Side-chain replacements in a minibinder against a NUDIX hydrolase

The starting design is a 63-residue minibinder that lays two helices and their connecting loop against strands and loops of a NUDIX hydrolase from Rhodobacterales. All structures are modeled, and every statement about binding is a prediction drawn from them, not a measurement.

Target sequence: MTAPFVKQLPISVRADNKSDVRTQFAALCYRVKSGKIEVLLITSRGTGRWIVPKGWPMDGQTPAQSAMQEAWEEAGVVGKAYDRCLGLYSYTKVIAPKAGLPCVAMVYPVAVKSLQSDYPEAGERRRKWFSQKKAAQMLQEPELARIVRDFDPKMLR

Starting binder sequence: MTKEEEAELIARLLLREAKNVLDQFPGLPEESREQITEAFLLFIRSIFKEYGLSEEKFKKAVQ

Co-folded model of the target and the binder:
Amino acid sequence: MTAPFVKQLPISVRADNKSDVRTQFAALCYRVKSGKIEVLLITSRGTGRWIVPKGWPMDGQTPAQSAMQEAWEEAGVVGKAYDRCLGLYSYTKVIAPKAGLPCVAMVYPVAVKSLQSDYPEAGERRRKWFSQKKAAQMLQEPELARIVRDFDPKMLR
Amino acid sequence: MTKEEEAELIARLLLREAKNVLDQFPGLPEESREQITEAFLLFIRSIFKEYGLSEEKFKKAVQ
């Protein structure tokens, strides 16, 4: 059970109209095993909490392709990204002590065909398959947890 | 700043960012562009709900 009533804080804004927000692309990496959806999660480098692969837009790539690239780099995923945004979640990226960049991440589904052991961030992060329900419980962002909980590959047809 | 004013500013920020995303990817199919816009609008709506603001205030903020 996640902490009761943990809510993602709203995006931080300043009254002087100089607030900003930046967009990353995230991968919901999944497989269907014996009719059940499983989700691959990775640990963050800093705190070691369970997250999904995510990163900034990449030159010459669509949002779905950027999510696929991050799934490869951070989790060793070989698979197929679908051009179907499942929703957004917010988080604050720490850029300095006591400074954070407000971010949103657009979530794209990635059907995992295989996991490779030799990939760019191998050894820097752990990766693990979770049941769909357990994956949602491990994630700290409420919007992301809901996206994972509600995901059904049939919506991609 | 009131909660309503804060939510309205957040909506403006997110609508601006949605446009920035769409402009970054000018070759996206119309369906993909519509899905991105809808994702941002749904996220803004969830923020208004979290702030206890009405659907009418949300609709006005995103016009």
């Amino acid at each position: 059970m996640t902490a009761p009533f943990v809510k993602q804080l709203p995006i931080s804004v300043r009254a002087d109209n100089k607030s900003d927000v930046r967009t990353q692309f995230a991968a919901l990496c999944y497989r269907v095993k014996s009719g059940k959806i499983e989700v691959l999660l990775i640990t963050s480098r800093g705190t070691g909490r369970w997250i999904v692969p995510k990163g900034w837009p990449m030159d010459g790539q669509t949002p779905a392709q950027s999510a696929m690239q991050e799934a490869w780099e951070e989790a060793g995923v070989v698979g197929k990204a679908y051009d179907r945004c499942l929703g957004l979640y917010s988080y604050t990226k720490v850029i300095a002590p006591k400074a954070g960049l407000p971010c949103v991440a657009m979530v794209y589904p990635v059907a995992v065909k295989s996991l490779q052991s030799d990939y760019p961030e191998a050894g820097e992060r752990r990766r693990k398959w979770f049941s769909q329900k357990k994956a949602a419980q491990m994630l700290q962002e409420p919007e992301l947890a809901r996206i994972v909980r509600d995901f059904d590959p049939k919506m991609l047809r | 700043m009131t909660k309503e004013e804060e939510a309205e500013l957040i909506a403006r920020l997110l609508l601006r960012e949605a446009k920035n995303v769409l402009d970054q990817f000018p070759g996206l199919p119309e369906e993909s562009r519509e899905q991105i816009t809808e994702a941002f609008l749904l996220f803004i709506r969830s923020i208004f709900k979290e702030y206890g603001l009405s659907e009418e205030k949300f609709k006005k903020a995103v016009q």

The binder's first helix runs along target I11, V13, V21 and T23, and its loop rests near target T62 and P63. The second helix crosses target D83, L88, V104 and M106. Each trial is compared with the baseline, the best design so far.

Trial 1 makes the replacement F43L, and predicted binding is much weaker. In the second helix, binder F43 spans target L88, Y89, S90, V104 and E143, whereas leucine reaches only L88 and E143. Contacts also shift elsewhere, but the likely cause is that a branched side chain cannot cover as much surface as the flat ring.

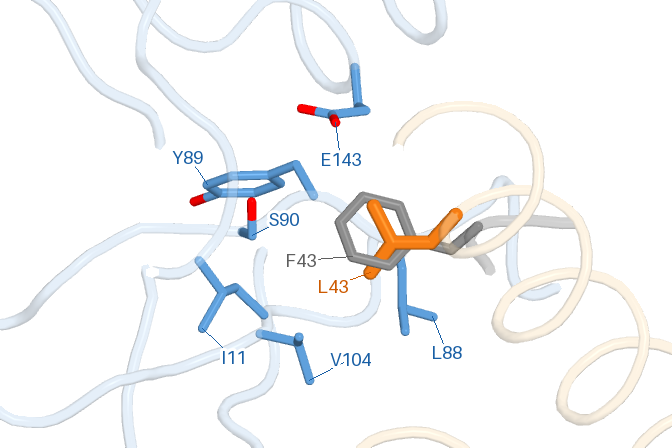
F43L, with the old side chain in gray, the new one in orange, and target residues including L88, Y89, S90, V104 and E143 in blue. Dashes in these pictures mark polar contacts in a single prediction; the description keeps to bonds found in a majority of the models.

Trial 2, S32R, is predicted to be tolerated and leaves the baseline unchanged. This second-helix serine hydrogen-bonds to target D83. Arginine lies against the same residue and bonds to its backbone, apparently an even exchange despite the complementary charge.

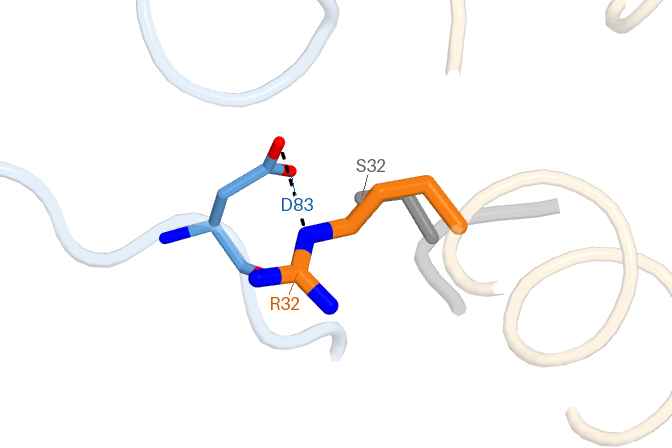
S32R beside target D83.

In trial 3, E50A is far inferior by the score. The glutamate, late in the second helix, rests against target K7, while alanine only grazes Q8. Losing an acidic side chain beside a lysine may matter in this baseline, though that is a tentative explanation for so large a drop.

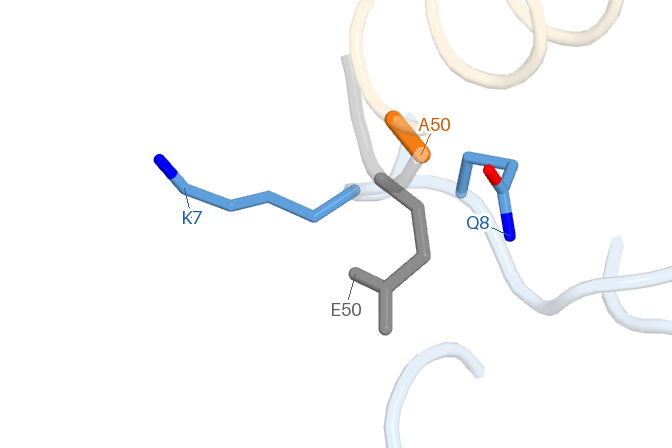
E50A with target K7 and Q8.

Trial 4 introduces L14S, which is expected to reduce affinity sharply. The first-helix leucine contacts target I11, and with serine the binder cannot be placed reliably. A small polar group probably leaves this hydrophobic surface poorly covered.

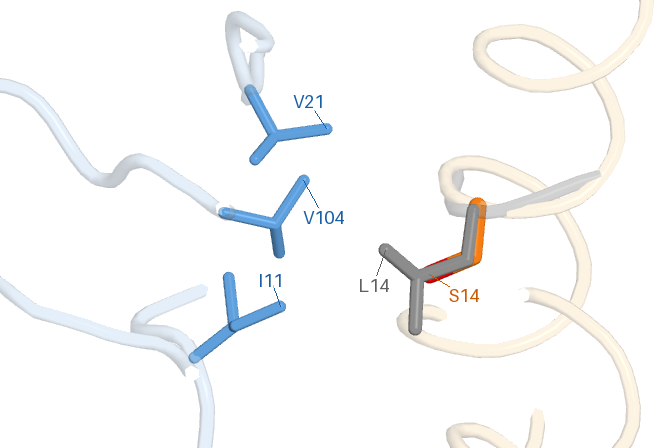
L14S laid onto the earlier design's pose, with target I11, V21 and V104.

Trial 5, F25Y, is expected to enhance affinity and becomes the baseline. In the binder's loop, tyrosine keeps the ring's contacts with target F25, T62 and P63 but gives up Q61. Elsewhere, binder V21 gains target M106 and binder F43 gains I11, while binder L13 and F40 lose V13 and V104, respectively. A hydroxyl may suit this partly polar site, but no new hydrogen bond explains the gain.

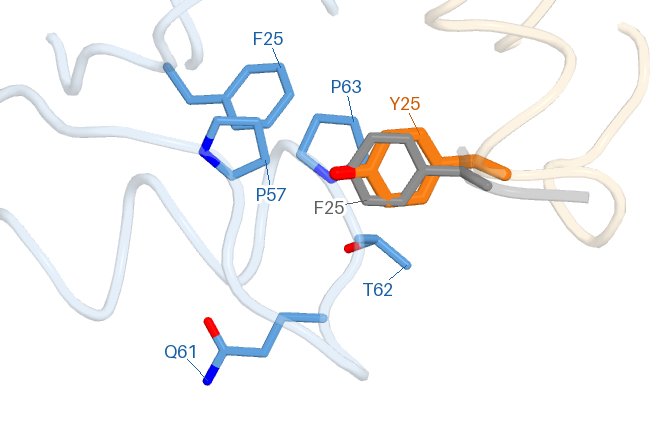
F25Y among target F25, P57, Q61, T62 and P63.

With L13Y in trial 6, predicted binding is much weaker. In the baseline, this first-helix leucine touches target S19 and V21. Tyrosine meets V13, N17 and S19 and hydrogen-bonds to N17, but binder I10 loses target I11, and binder R16 loses its salt bridge to target D20. The larger ring seems to make its contacts at its neighbors' expense.

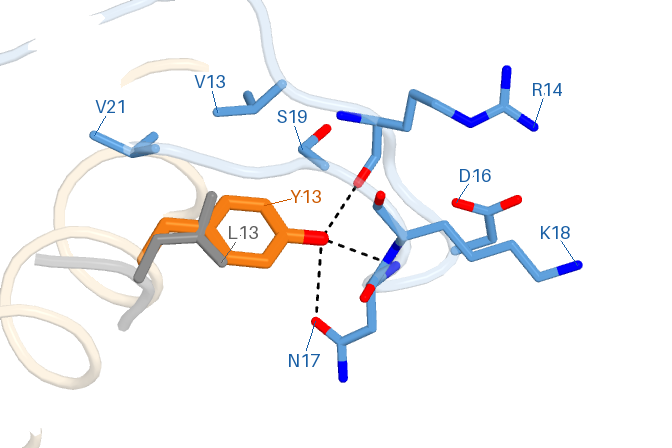
L13Y near target V13, N17, S19 and V21.

Trial 7, E17P, is predicted to be severely damaging. Binder E17 hydrogen-bonds to target T23, including its backbone, while proline only brushes V21 and T23. Binder I10 and E50 also lose target I11 and K7. Proline lacks the backbone amide hydrogen that helices rely on, so distortion of the first helix is a plausible cause.

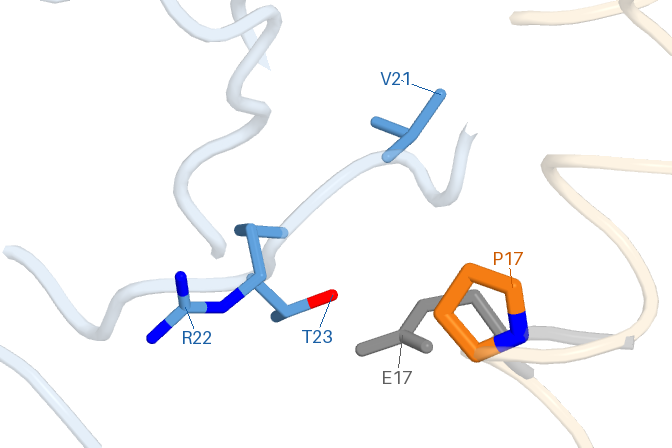
E17P beside target V21, R22 and T23.

In trial 8, F40W is superior by the score and is carried forward. The second-helix phenylalanine contacts target L88 and M106. Tryptophan keeps both and adds V104, although binder F43 loses target I11. The broader indole probably fills this hydrophobic face of the strands more completely.

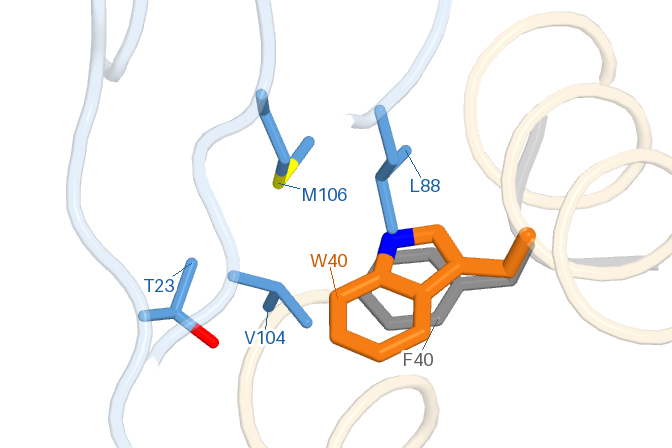
F40W with target T23, L88, V104 and M106.

Trial 9 tests F43N, and the expected reduction in affinity is large. Without the ring that covers target L88, Y89, S90, V104 and E143, the modeled complex has no dependable arrangement. Together with F43L, this suggests that the site needs both breadth and nonpolar character.

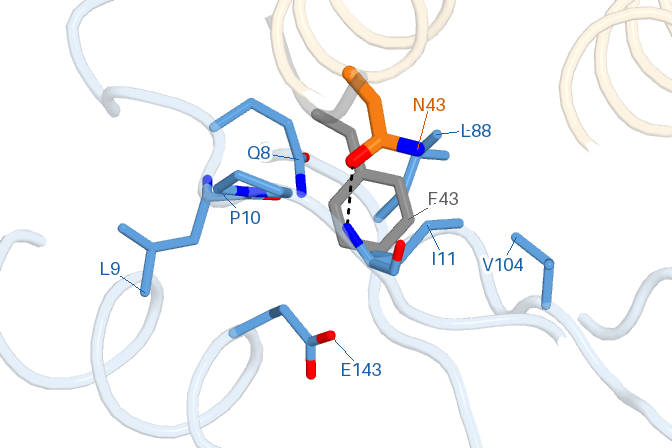
F43N with target residues including I11, L88, V104 and E143.

Trial 10, N20R, leaves predicted binding about the same and is not kept. Neither side chain at this first-helix position touches the target consistently, so the added charge has no evident partner.

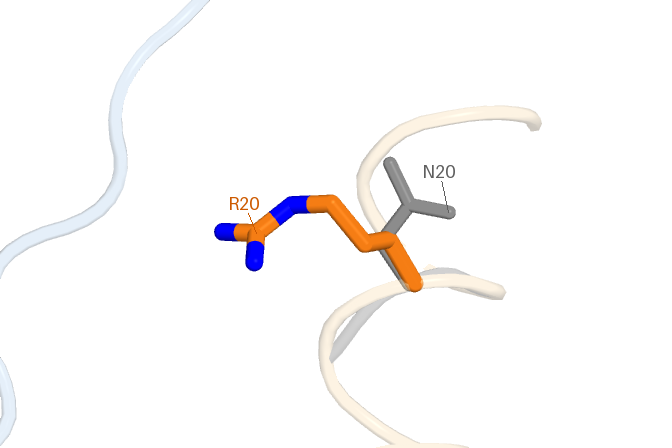
N20R, with no target residue close enough to draw.

R12E, in trial 11, is predicted to be tolerated, and the baseline stays. Neither residue makes a lasting target contact from this point on the first helix, which may be why even a charge reversal matters little.

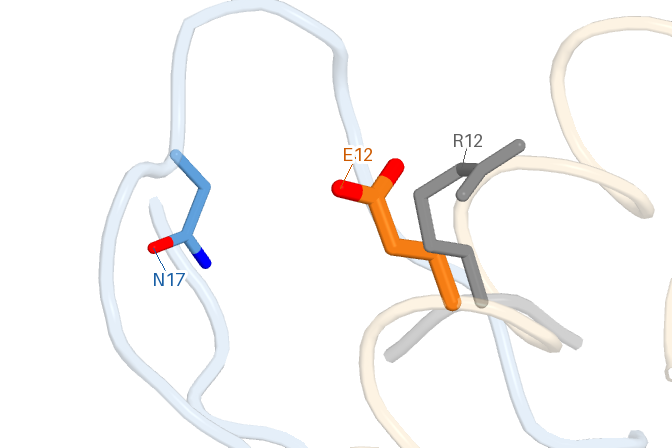
R12E with target N17.

Trial 12, Q35N, is predicted to be advantageous and joins the baseline. The second-helix glutamine lies against target R84. Asparagine keeps that contact, adds C85 and hydrogen-bonds to the C85 backbone, while binder A39 also meets C85. Shortening the side chain by one methylene appears to put its amide at a better distance from this target loop.

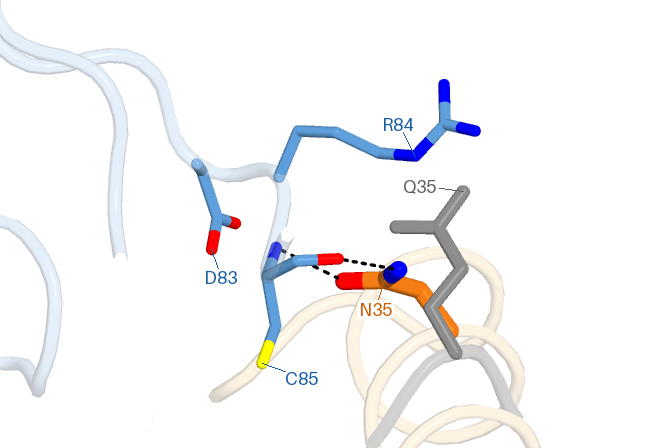
Q35N beside target D83, R84 and C85.

In trial 13, E50Q is level with the baseline by the score and is not adopted. By now binder E50 has no persistent target contact, and glutamine only skims target P10 and E143. The negative charge appears dispensable in this baseline.

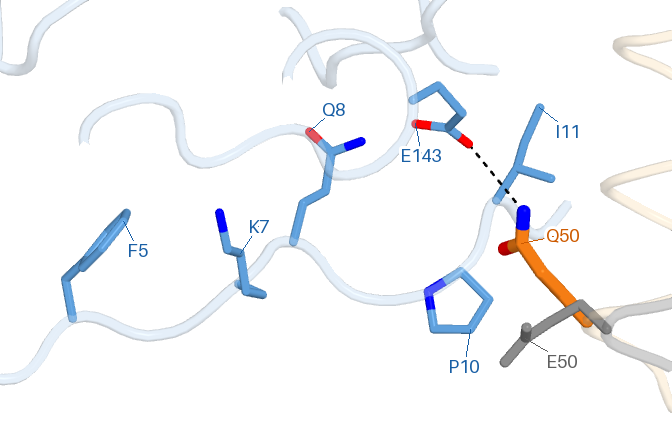
E50Q with target residues including K7, P10 and E143.

Trial 14 makes I36V, with little change in expected affinity, so isoleucine stays. Both residues reach target M106 from the second helix, although binder L28 loses target P63 in the variant. The smaller branched side chain seems sufficient here.

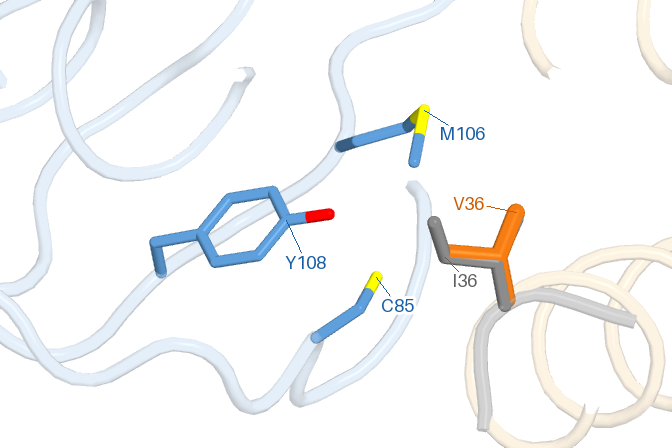
I36V near target C85, M106 and Y108.

Trial 15, E17A, is predicted to be tolerated but is not carried forward. Alanine retains target V21 and loses the hydrogen bonds to T23. Binder W40 picks up T23, while binder I10 and L13 lose target I11 and V13. Since those hydrogen bonds can go without a net penalty, the damage from E17P more likely reflects proline's effect on the helix.

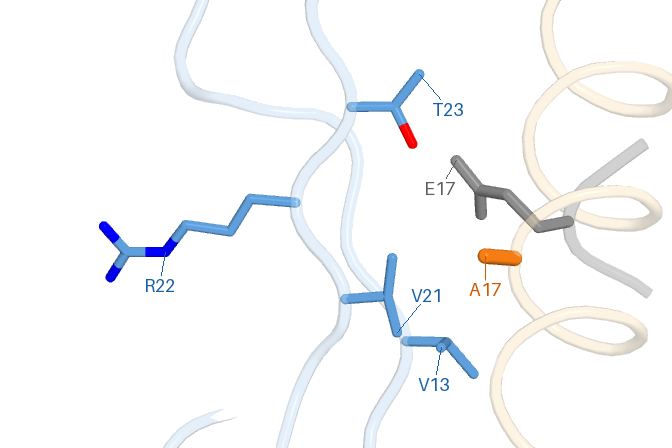
E17A with target V13, V21, R22 and T23.

With L14Q in trial 16, the design is far inferior by the score. The leucine contacts target V21 in this baseline, and the glutamine variant finds no trustworthy placement. Glutamine is much closer to leucine in size than serine is, so the two results point to a need for hydrophobicity, whether for the interface or for the binder's own fold.

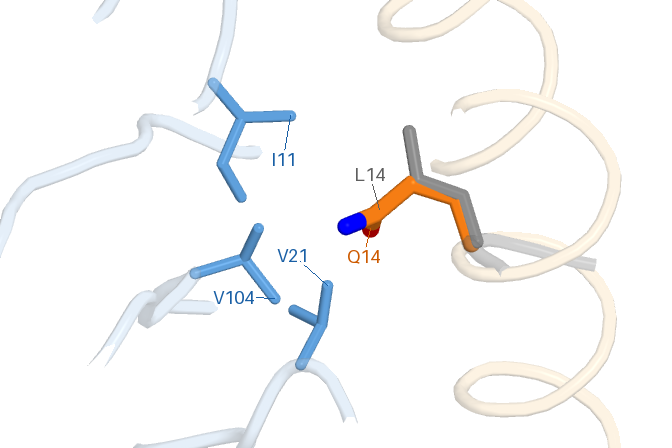
L14Q laid onto the earlier design's pose, with target I11, V21 and V104.

Trial 17, P29R, leaves predicted binding essentially unchanged, and proline is retained. This binder loop residue makes only glancing contact with target D83. Arginine forms no stable pairing with that acid, and binder L28 loses target P63 at little apparent cost.

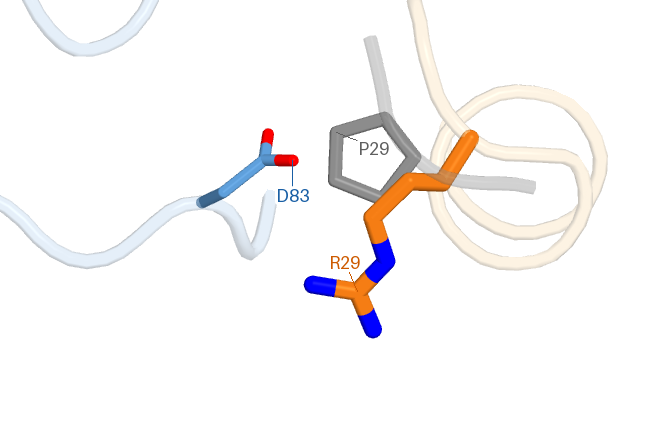
P29R near target D83.

In trial 18, E50N is expected to leave affinity about where it is, and the baseline stands. Neither the acid nor the shorter neutral amide holds a contact with the target.

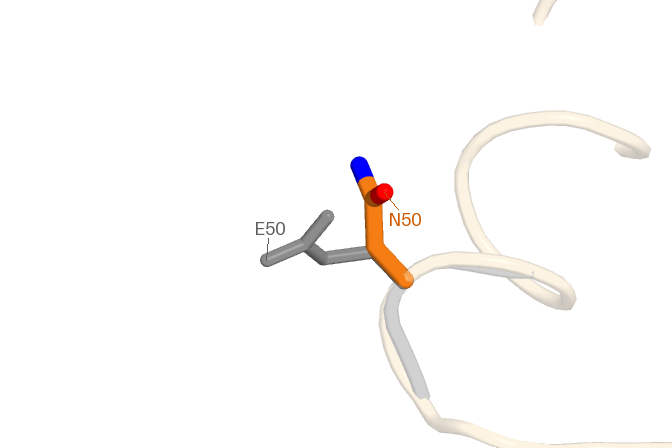
E50N, with the old binder laid onto the new pose and no target residue close enough to draw.

Trial 19, E50S, is predicted to be tolerated and is not kept. Serine, like the glutamate, has no consistent target partner, though binder L14 gains target I11. The contrast with E50A may reflect a preference for polar residues, or the target K7 contact that E50 makes in the starting design. These trials cannot separate the two.

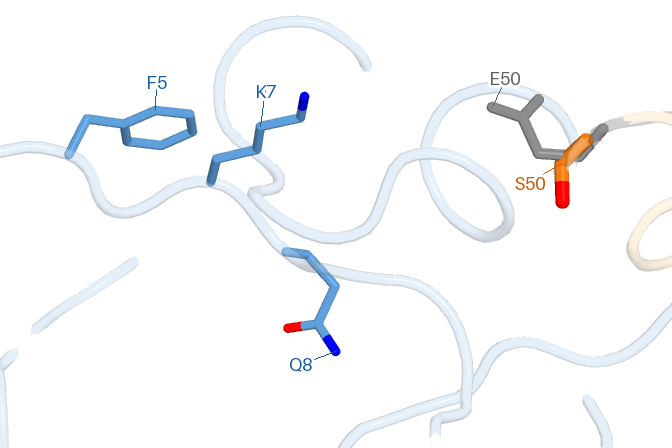
E50S with target F5, K7 and Q8.

The best design overall is F25Y/Q35N/F40W. Its predicted binding is much stronger than that of the start, and its interface is modeled with confidence.

Final binder sequence: MTKEEEAELIARLLLREAKNVLDQYPGLPEESRENITEAWLLFIRSIFKEYGLSEEKFKKAVQ

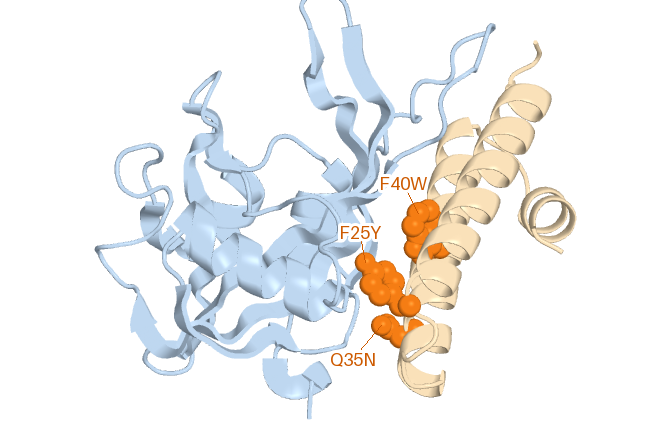
The whole final complex, with the target in pale blue, the binder in pale orange and the side chains of F25Y/Q35N/F40W as orange spheres.

The predictions favor a binder that covers the target's strands around L88, V104 and M106 with large aromatics, tryptophan at binder position 40 and phenylalanine at 43. On the first helix, they favor leucines at 13 and 14 against the target stretch from I11 to V21. Flanking these, tyrosine suits binder position 25 beside target F25, T62 and P63, and asparagine at 35 supplies a short amide for the backbone of target C85. Either isoleucine or valine serves at 36.

Binder positions 12, 20, 29 and 32 accept the charged replacements tried, 17 accepts alanine, and 50 accepts neutral polar residues in the final design. The predictions argue against smaller nonaromatic residues at 43, polar residues at 14, a bulky tyrosine at 13, proline at 17 and, at least in the starting design, alanine at 50.